Scientist: The target is a bacterial glutathione-dependent peroxiredoxin.

Target sequence: MIKVGDRLPDGEFRVKNADGTTTDLTTAEYFGGRKVVLVGVPGAFTSTCHNAHIPQFVANAGALQAKGVDRIGVMATNDHHVMKAWSQSLDADGKVDFLADGLGDFTRAIGLEVDMVPGRLGKRCKRFAAVIDDGVVKVLNFEPDGAKGISATGAAAMIEALD

Starting binder: GYRLMPPREGKTQKGKPYTHLLIEYEDDDDPENAHVVADLFVRKLAPNTYRLRLYVGPEIREIILPNVTKEEALKAAEEIMEAYKKYLEENQ

Backbone model:
Amino acid sequence: MIKVGDRLPDGEFRVKNADGTTTDLTTAEYFGGRKVVLVGVPGAFTSTCHNAHIPQFVANAGALQAKGVDRIGVMATNDHHVMKAWSQSLDADGKVDFLADGLGDFTRAIGLEVDMVPGRLGKRCKRFAAVIDDGVVKVLNFEPDGAKGISATGAAAMIEALD
Amino acid sequence: GYRLMPPREGKTQKGKPYTHLLIEYEDDDDPENAHVVADLFVRKLAPNTYRLRLYVGPEIREIILPNVTKEEALKAAEEIMEAYKKYLEENQ
């Protein structure tokens, strides 16, 4: 499992572009030379992710950018078609990048794959929020066990972490 | 209803510690959609000086408390959050 001070492992995300084409973004291309807030979620359109978590980042994209954040990215093990539809449903274009880890390879490489049996979701990304500076983890927050709402992984906590 | 959650600790990207208080709302008819309605962060700015910063949706409000200990700053933060929780309950 990654920890504060680690460099992110090499990997790729797939992104579906506005014109319908796809781009495979390496971690070097996405994180290199940038300050990124990276949010990992169990899945597109799932209740908490869709109704609470990512909307906070869409609404607070400007405040995060004012703190020096170059990109805000959400990652999940959904495919790029689902991630694009999810971005559109949240009106997130230009505010949050939607990064498909559709094979789950990056999620496993960072040690955050979980089997979400009670929700019948299968293998997904554990919820997290991180500040990544030039590929190095500077802040890594998880929700506490038993938490129902979004707190440590929310936009307010990330803004505070960047101050 | 509204609940003031136990305080928790965090750190900034520069390693500066903070205490995080929050109010969560849970509708008895829809408990799966429990969500945070207010976040308050307590952070030391200087010896005996603390900043309390409250996040309510997109609104950010803060005060700076000079001449206080950490314990006094946390007590003030808890009192602010309890008062805000009462406000929310009365305007439900």
């Amino acid at each position: 499992m990654i920890k504060v001070g680690d460099r992110l492992p090499d990997g790729e995300f797939r992104v579906k572009n506005a014109d319908g084409t796809t781009t495979d973004l390496t971690t070097a291309e996405y994180f290199g030379g940038r300050k990124v807030v990276l949010v990992g979620v169990p899945g597109a359109f799932t209740s908490t992710c869709h109704n609470a978590h990512i909307p906070q980042f869409v609404a607070n994209a400007g405040a995060l950018q004012a703190k020096g954040v170059d990109r805000i990215g959400v990652m999940a093990t959904n495919d790029h078609h689902v991630m694009k539809a999810w971005s559109q449903s949240l009106d997130a274009d230009g505010k949050v990048d939607f990064l498909a880890d559709g094979l789950g390879d990056f999620t496993r490489a960072i040690g955050l794959e979980v089997d979400m049996v009670p929700g019948r979701l299968g293998k997904r990304c554990k919820r997290f929020a991180a500040v990544i500076d030039d590929g190095v983890v500077k802040v890594l927050n998880f929700e506490p066990d038993g938490a129902k709402g979004i707190s440590a992984t929310g936009a307010a906590a990330m803004i505070e972490a960047l101050d | 209803g509204y609940r003031l959650m136990p305080p928790r600790e965090g750190k900034t990207q520069k390693g500066k510690p903070y205490t995080h208080l929050l109010i969560e709302y849970e509708d008895d008819d829809d408990p799966e959609n429990a969500h945070v309605v207010a976040d308050l962060f307590v952070r030391k700015l200087a010896p005996n000086t603390y900043r309390l910063r409250l996040y309510v949706g997109p609104e950010i409000r803060e005060i700076i408390l000079p001449n206080v200990t950490k314990e006094e700053a946390l007590k003030a933060a808890e009192e602010i959050m309890e008062a805000y929780k009462k406000y929310l309950e009365e305007n439900q």

All structures and binding outcomes here are computed predictions, not measurements.

The first round is Q13W. The binder's loop residue Gln13 hydrogen-bonds to target Lys35 and the backbones of Ala161 and Leu162, and rests against Leu162. Does the substitution reduce affinity?

Colleague: No, predicted affinity seems steady. Trp13 keeps the backbone bond to Ala161 and lies against target Lys35, Lys138 and Leu162, so packing may offset the lost hydrogen bonds. Only improvements are carried forward, so the starting design remains the baseline.

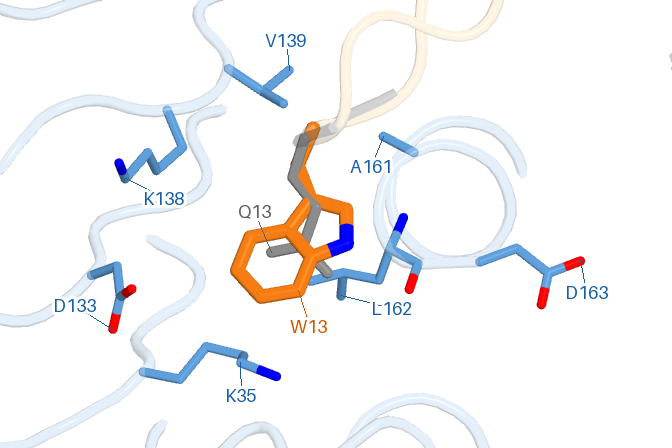
Q13W near Lys35, Lys138, Ala161 and Leu162, with the old side chain gray, the new one orange and target residues blue. Here and below, any dashes link polar atoms that lie close in one sampled model; the text goes by what most predictions agree on, which may be fewer bonds.

Scientist: Binder Phe41, on strand 4, covers Ala156, Ala157 and Glu160 of a target helix. What is the expected outcome of F41L?

Colleague: Probably greatly diminished binding. No reliable bound arrangement emerges. Leucine may be too small to replace the flat ring over those alanines.

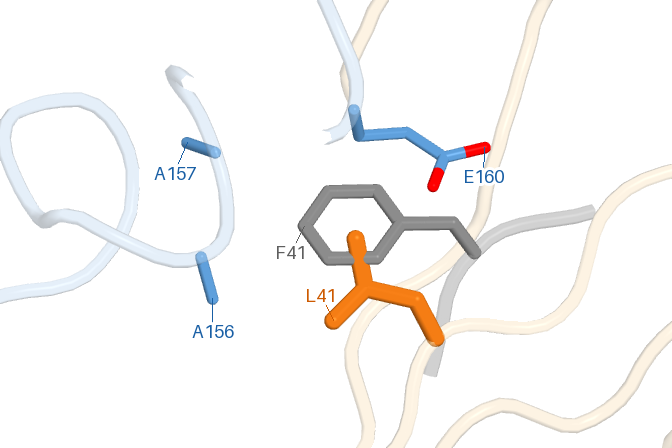
F41L beside target Ala156, Ala157 and Glu160.

Scientist: Does Q13N, shortening the glutamine that reaches target Lys35 and Leu162, disrupt association?

Colleague: Yes, predicted association is severely disrupted, and the binder's placement becomes uncertain. Asparagine keeps the amide, which suggests that reach matters here.

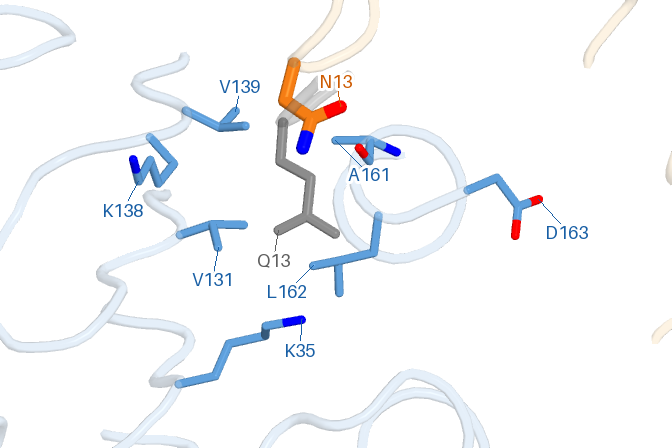
Q13N with target Lys35, Ala161 and Leu162.

Scientist: Q13P replaces the same glutamine, whose backbone pairs with target Ala161. Does it improve on the baseline?

Colleague: No, predicted binding declines sharply, with no dependable complex. Proline lacks a backbone NH and restricts the loop, either of which could spoil that pairing.

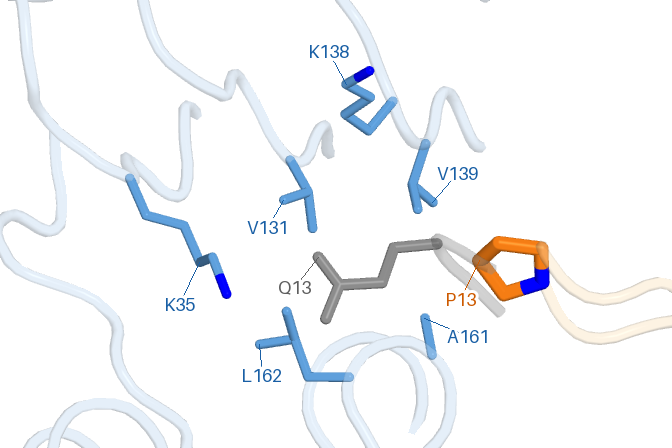
Q13P near target Lys35, Ala161 and Leu162.

Scientist: Binder Lys44, on strand 4, has no lasting target contact. Does K44E reduce affinity?

Colleague: Yes, predicted affinity decreases. Glu44 has no lasting contact either, but binder Tyr55 loses its hydrogen bond to target Glu160. The effect seems indirect, perhaps from added negative charge on a binder facing an acidic patch.

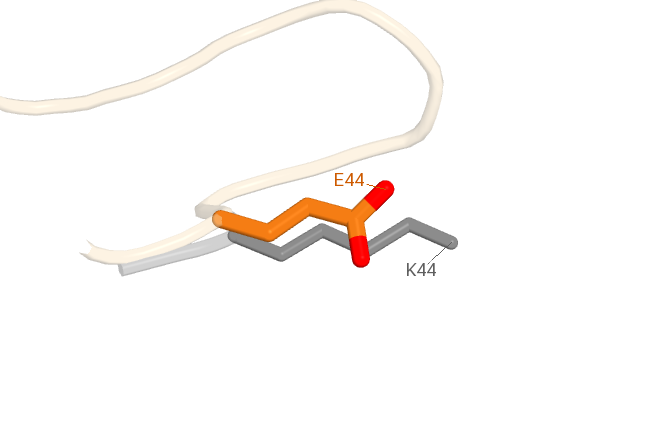
K44E, with no target residue close enough to draw.

Scientist: Binder Arg51, on strand 5, forms salt bridges with target Glu160 and Asp163. What should we expect from R51P?

Colleague: Probably diminished binding. Pro51 holds neither partner, although binder Arg43 gains a salt bridge to Glu160 and Tyr55 presses against it. That apparently falls short of compensating, and proline may also distort the strand.

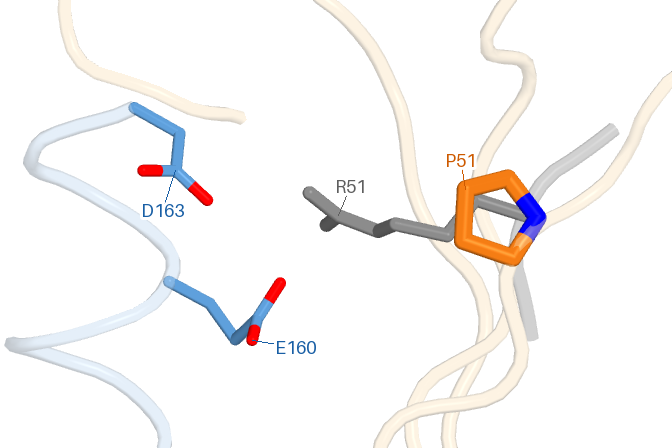
R51P with target Glu160 and Asp163.

Scientist: Pro58, in a binder loop, makes no consistent target contact. Does P58T disrupt association?

Colleague: No, association is predicted to strengthen. Thr58 settles against Ala59 on a target helix, possibly because removing proline lets the loop approach. P58T joins the baseline.

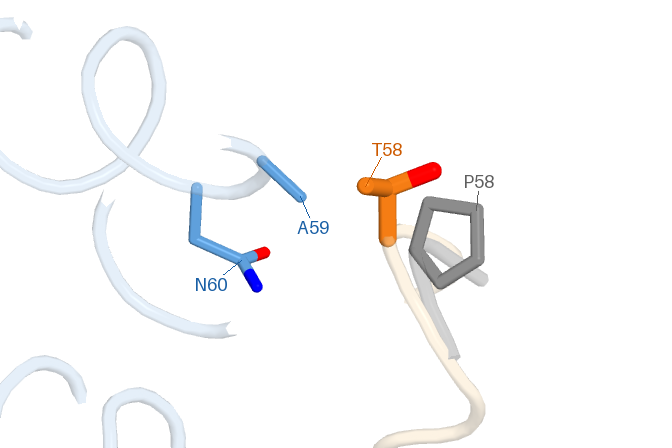
P58T beside target Ala59 and Asn60.

Scientist: Binder Lys11, on strand 2, only grazes target Val139 and Ala161. Does the K11P version bind better than the new baseline?

Colleague: No, modelled binding declines greatly. The binder shifts, Pro11 just brushes target Asn141, and binder Gln13 loses its hold on Lys35 and Leu162. Proline probably bends the strand that positions that loop.

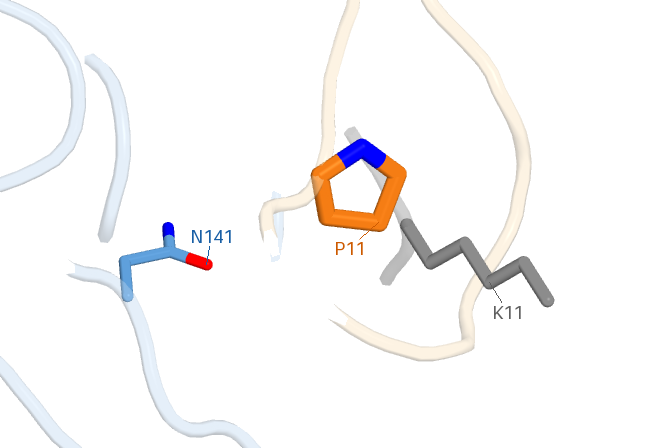
K11P near target Asn141.

Scientist: Does Q13K reduce affinity, given the glutamine's bonds to target Lys35, Ala161 and Leu162?

Colleague: Yes, predicted affinity falls steeply, and the binder finds no convincing position. Lysine has length, but its charge is probably unwelcome beside target Lys35 and Lys138.

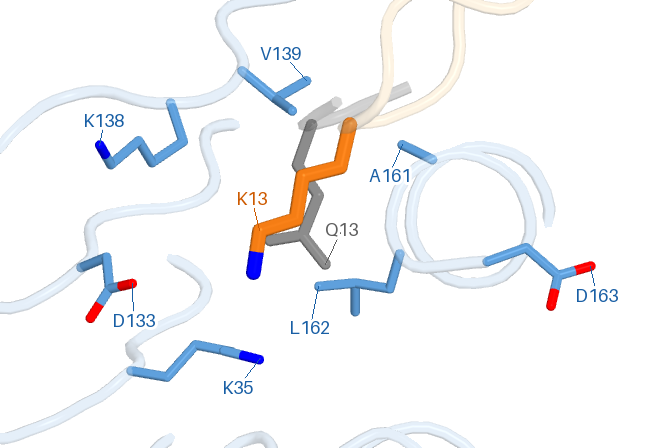
Q13K with target Lys35, Lys138, Ala161 and Leu162.

Scientist: Binder Asp39, on strand 4, sits against target Ala156. What is the expected outcome of D39T?

Colleague: Probably much weaker binding. Thr39 scarcely reaches Ala156. Its branched shape may fit poorly, though this small contact change hardly explains so large a loss.

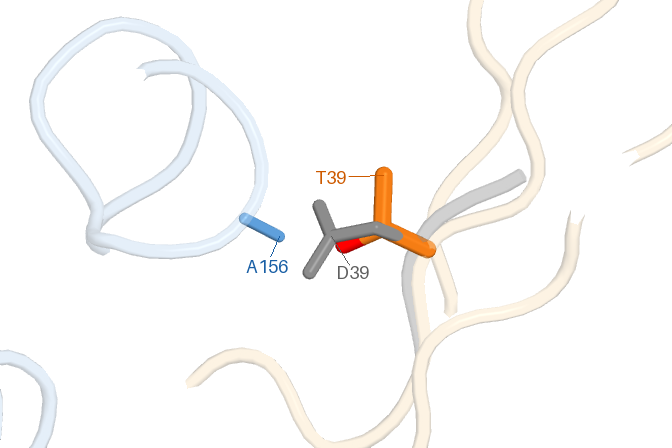
D39T beside target Ala156.

Scientist: Binder Tyr18, on strand 3, leans on target Glu160. Does Y18I disrupt association?

Colleague: Yes, severely, in the prediction. Ile18 still meets Glu160, and binder Tyr55 gains packing there, but Thr58 loses target Ala59. The ring may help seat the whole binder in a way isoleucine cannot.

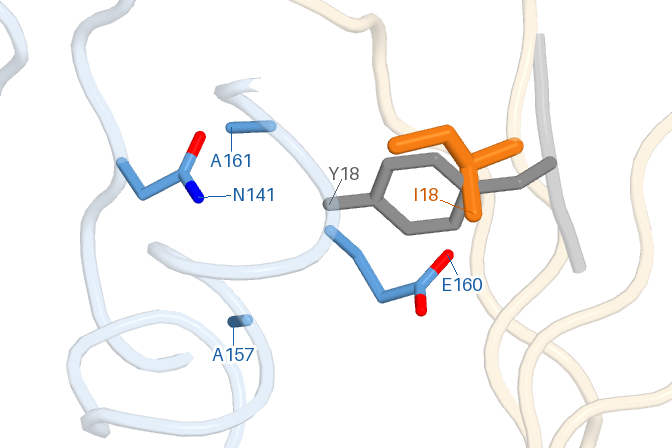
Y18I with target Asn141, Ala157, Glu160 and Ala161.

Scientist: In the baseline, Arg43 on strand 4 makes a salt bridge with target Asp163. Does R43N improve binding?

Colleague: No, computed binding is far weaker. Asn43 hydrogen-bonds to target Glu160 instead. A short, neutral amide is probably a poor replacement for a positive charge at this acidic patch.

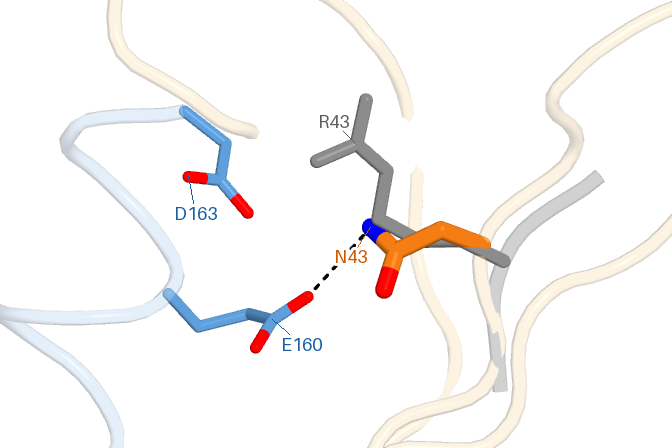
R43N near target Glu160 and Asp163.

Scientist: Binder Glu24, on strand 3, lightly touches the target loop at Lys148 and Gly149. Does E24F reduce affinity?

Colleague: Yes, predicted affinity decreases. Phe24 lies against both, but binder Ala34 loses its contact with Lys148. The ring may displace that lysine, and it removes a complementary negative charge.

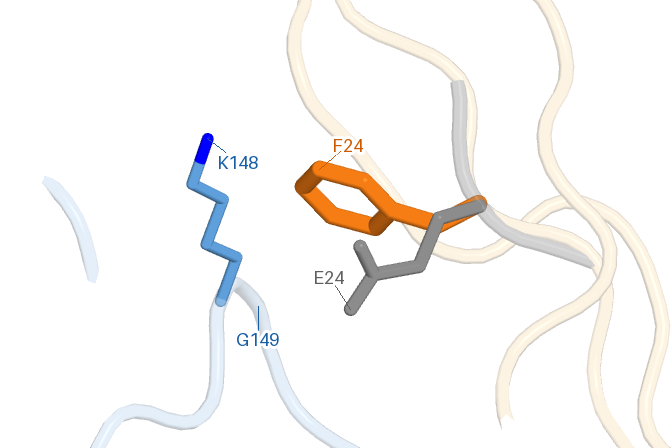
E24F beside target Lys148 and Gly149.

Scientist: Binder Leu22, also on strand 3, just brushes target Ser151. What is expected of L22Y?

Colleague: Probably improved binding. Tyr22 rests against Ser151, while binder Glu24 now packs against target Lys148 and hydrogen-bonds to its backbone. The larger side chain seems to fill a gap along this loop. The baseline now carries L22Y with P58T.

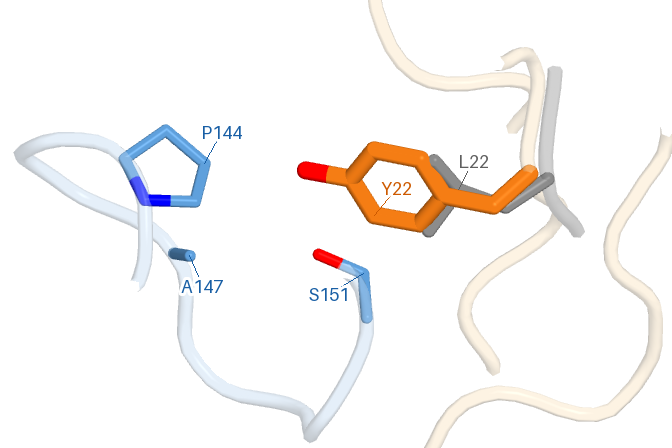
L22Y with target Pro144, Ala147 and Ser151.

Scientist: Does R51Y, replacing the arginine that bridges to target Glu160 and Asp163, disrupt association?

Colleague: Yes, predicted association weakens. Tyr51 hydrogen-bonds to both and lies against Glu160, and binder Thr12 and Arg43 gain contacts with Asp163. Since proline also loses here, the positive charge probably matters more than extra contacts.

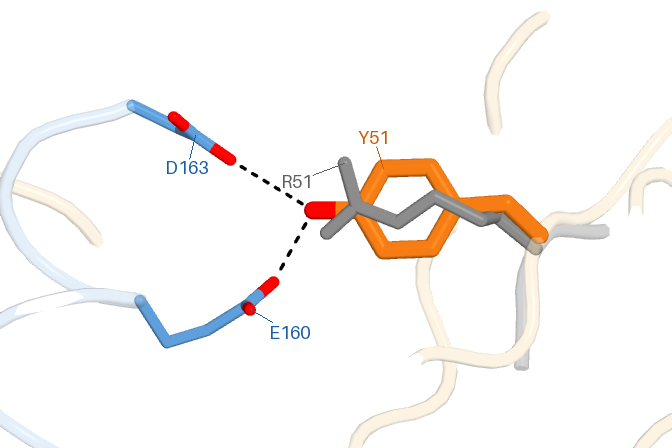
R51Y near target Glu160 and Asp163.

Scientist: F41W enlarges the binder's ring over target Ala156, Ala157 and Glu160. Is binding better than the baseline's?

Colleague: No, predicted binding drops sharply, leaving no trustworthy arrangement. With leucine also faring badly, this spot seems closely matched to phenylalanine's size and shape.

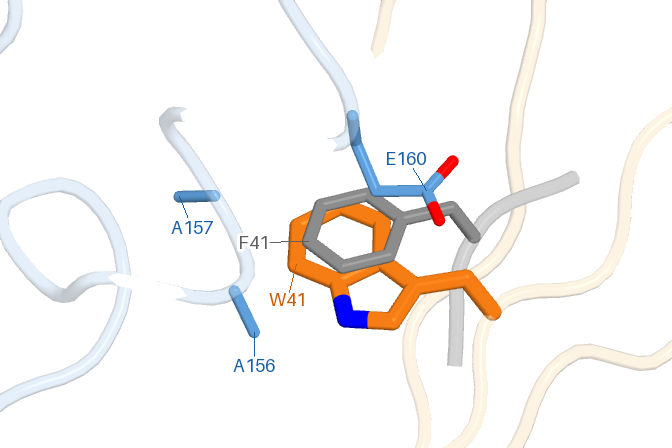
F41W beside target Ala156, Ala157 and Glu160.

Scientist: Binder Arg8, on strand 2, contacts target Pro144 and Ala152. Does R8V reduce affinity?

Colleague: No, predicted affinity increases. Val8 keeps only the Pro144 contact, so contacts alone don't explain the gain. Valine favors strands and may suit proline's nonpolar ring better than a long, charged side chain does. R8V enters the baseline.

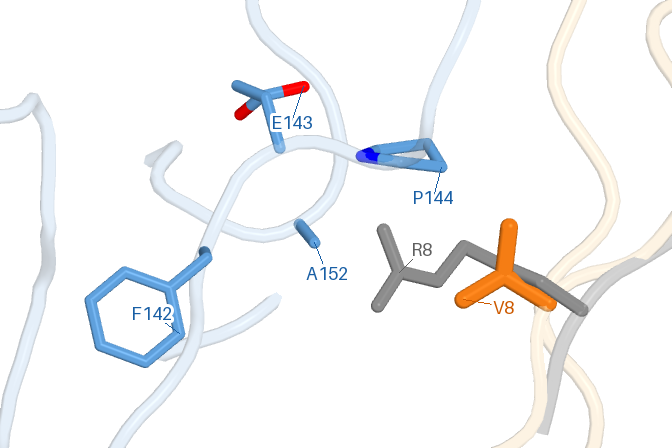
R8V with target Phe142, Glu143, Pro144 and Ala152.

Scientist: Asn33, in a binder loop, grazes target Ser47 and Asn51. What is the expected outcome of N33R?

Colleague: Probably unchanged binding. Arg33 finds no stable partner on the target, suggesting that this position contributes little. The baseline keeps Asn33.

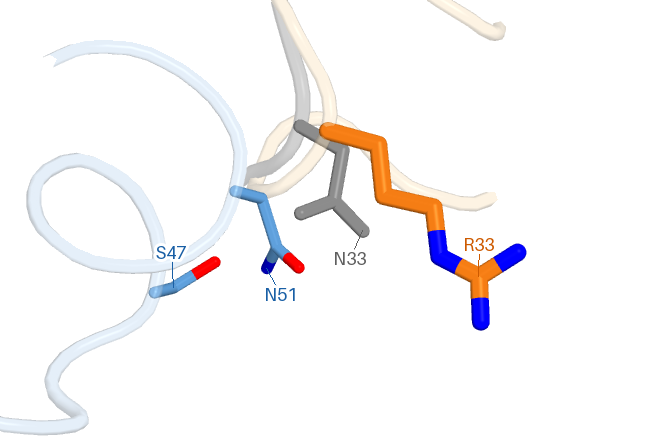
N33R near target Ser47 and Asn51.

Scientist: Which design is best overall?

Colleague: The one combining P58T, L22Y and R8V. It is predicted to bind far better than the start, with a confidently modelled interface.

Final binder: GYRLMPPVEGKTQKGKPYTHLYIEYEDDDDPENAHVVADLFVRKLAPNTYRLRLYVGTEIREIILPNVTKEEALKAAEEIMEAYKKYLEENQ

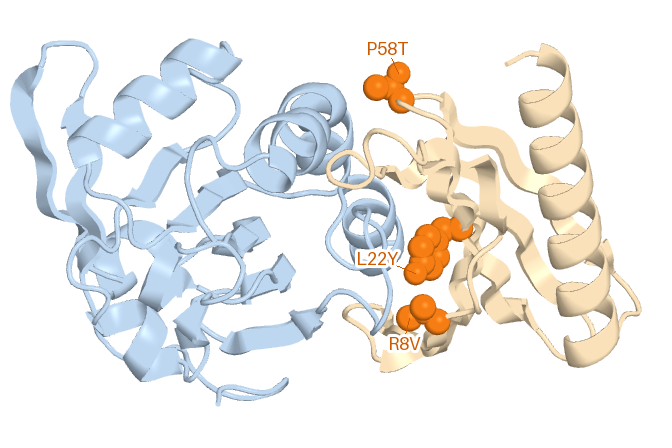
The final complex, with the target pale blue, the binder pale orange and side chains that differ from the start as orange spheres.

Scientist: What does this target want from a binder?

Colleague: The predictions favor a close fit against the target helix from Ala156 to Glu160, supplied by binder Phe41, Tyr18, Asp39 and Tyr55. Position 41 prefers phenylalanine to both the smaller and the larger replacement. Target Glu160 and Asp163 favor arginines at binder positions 43 and 51, with the untested Arg53 also forming salt bridges. Binder position 13 seems to need an uncharged side chain with reach, glutamine or tryptophan, and a backbone able to pair with target Ala161.

Along the target loop from Pro144 to Ser151, the predictions favor a compact valine at binder position 8, tyrosine at 22 and glutamate at 24. Threonine at 58 adds a contact with target Ala59.

They argue against proline at binder positions 11, 13 and 51, a lysine facing target Lys35, glutamate at binder position 44, and trading complementary charges for extra packing.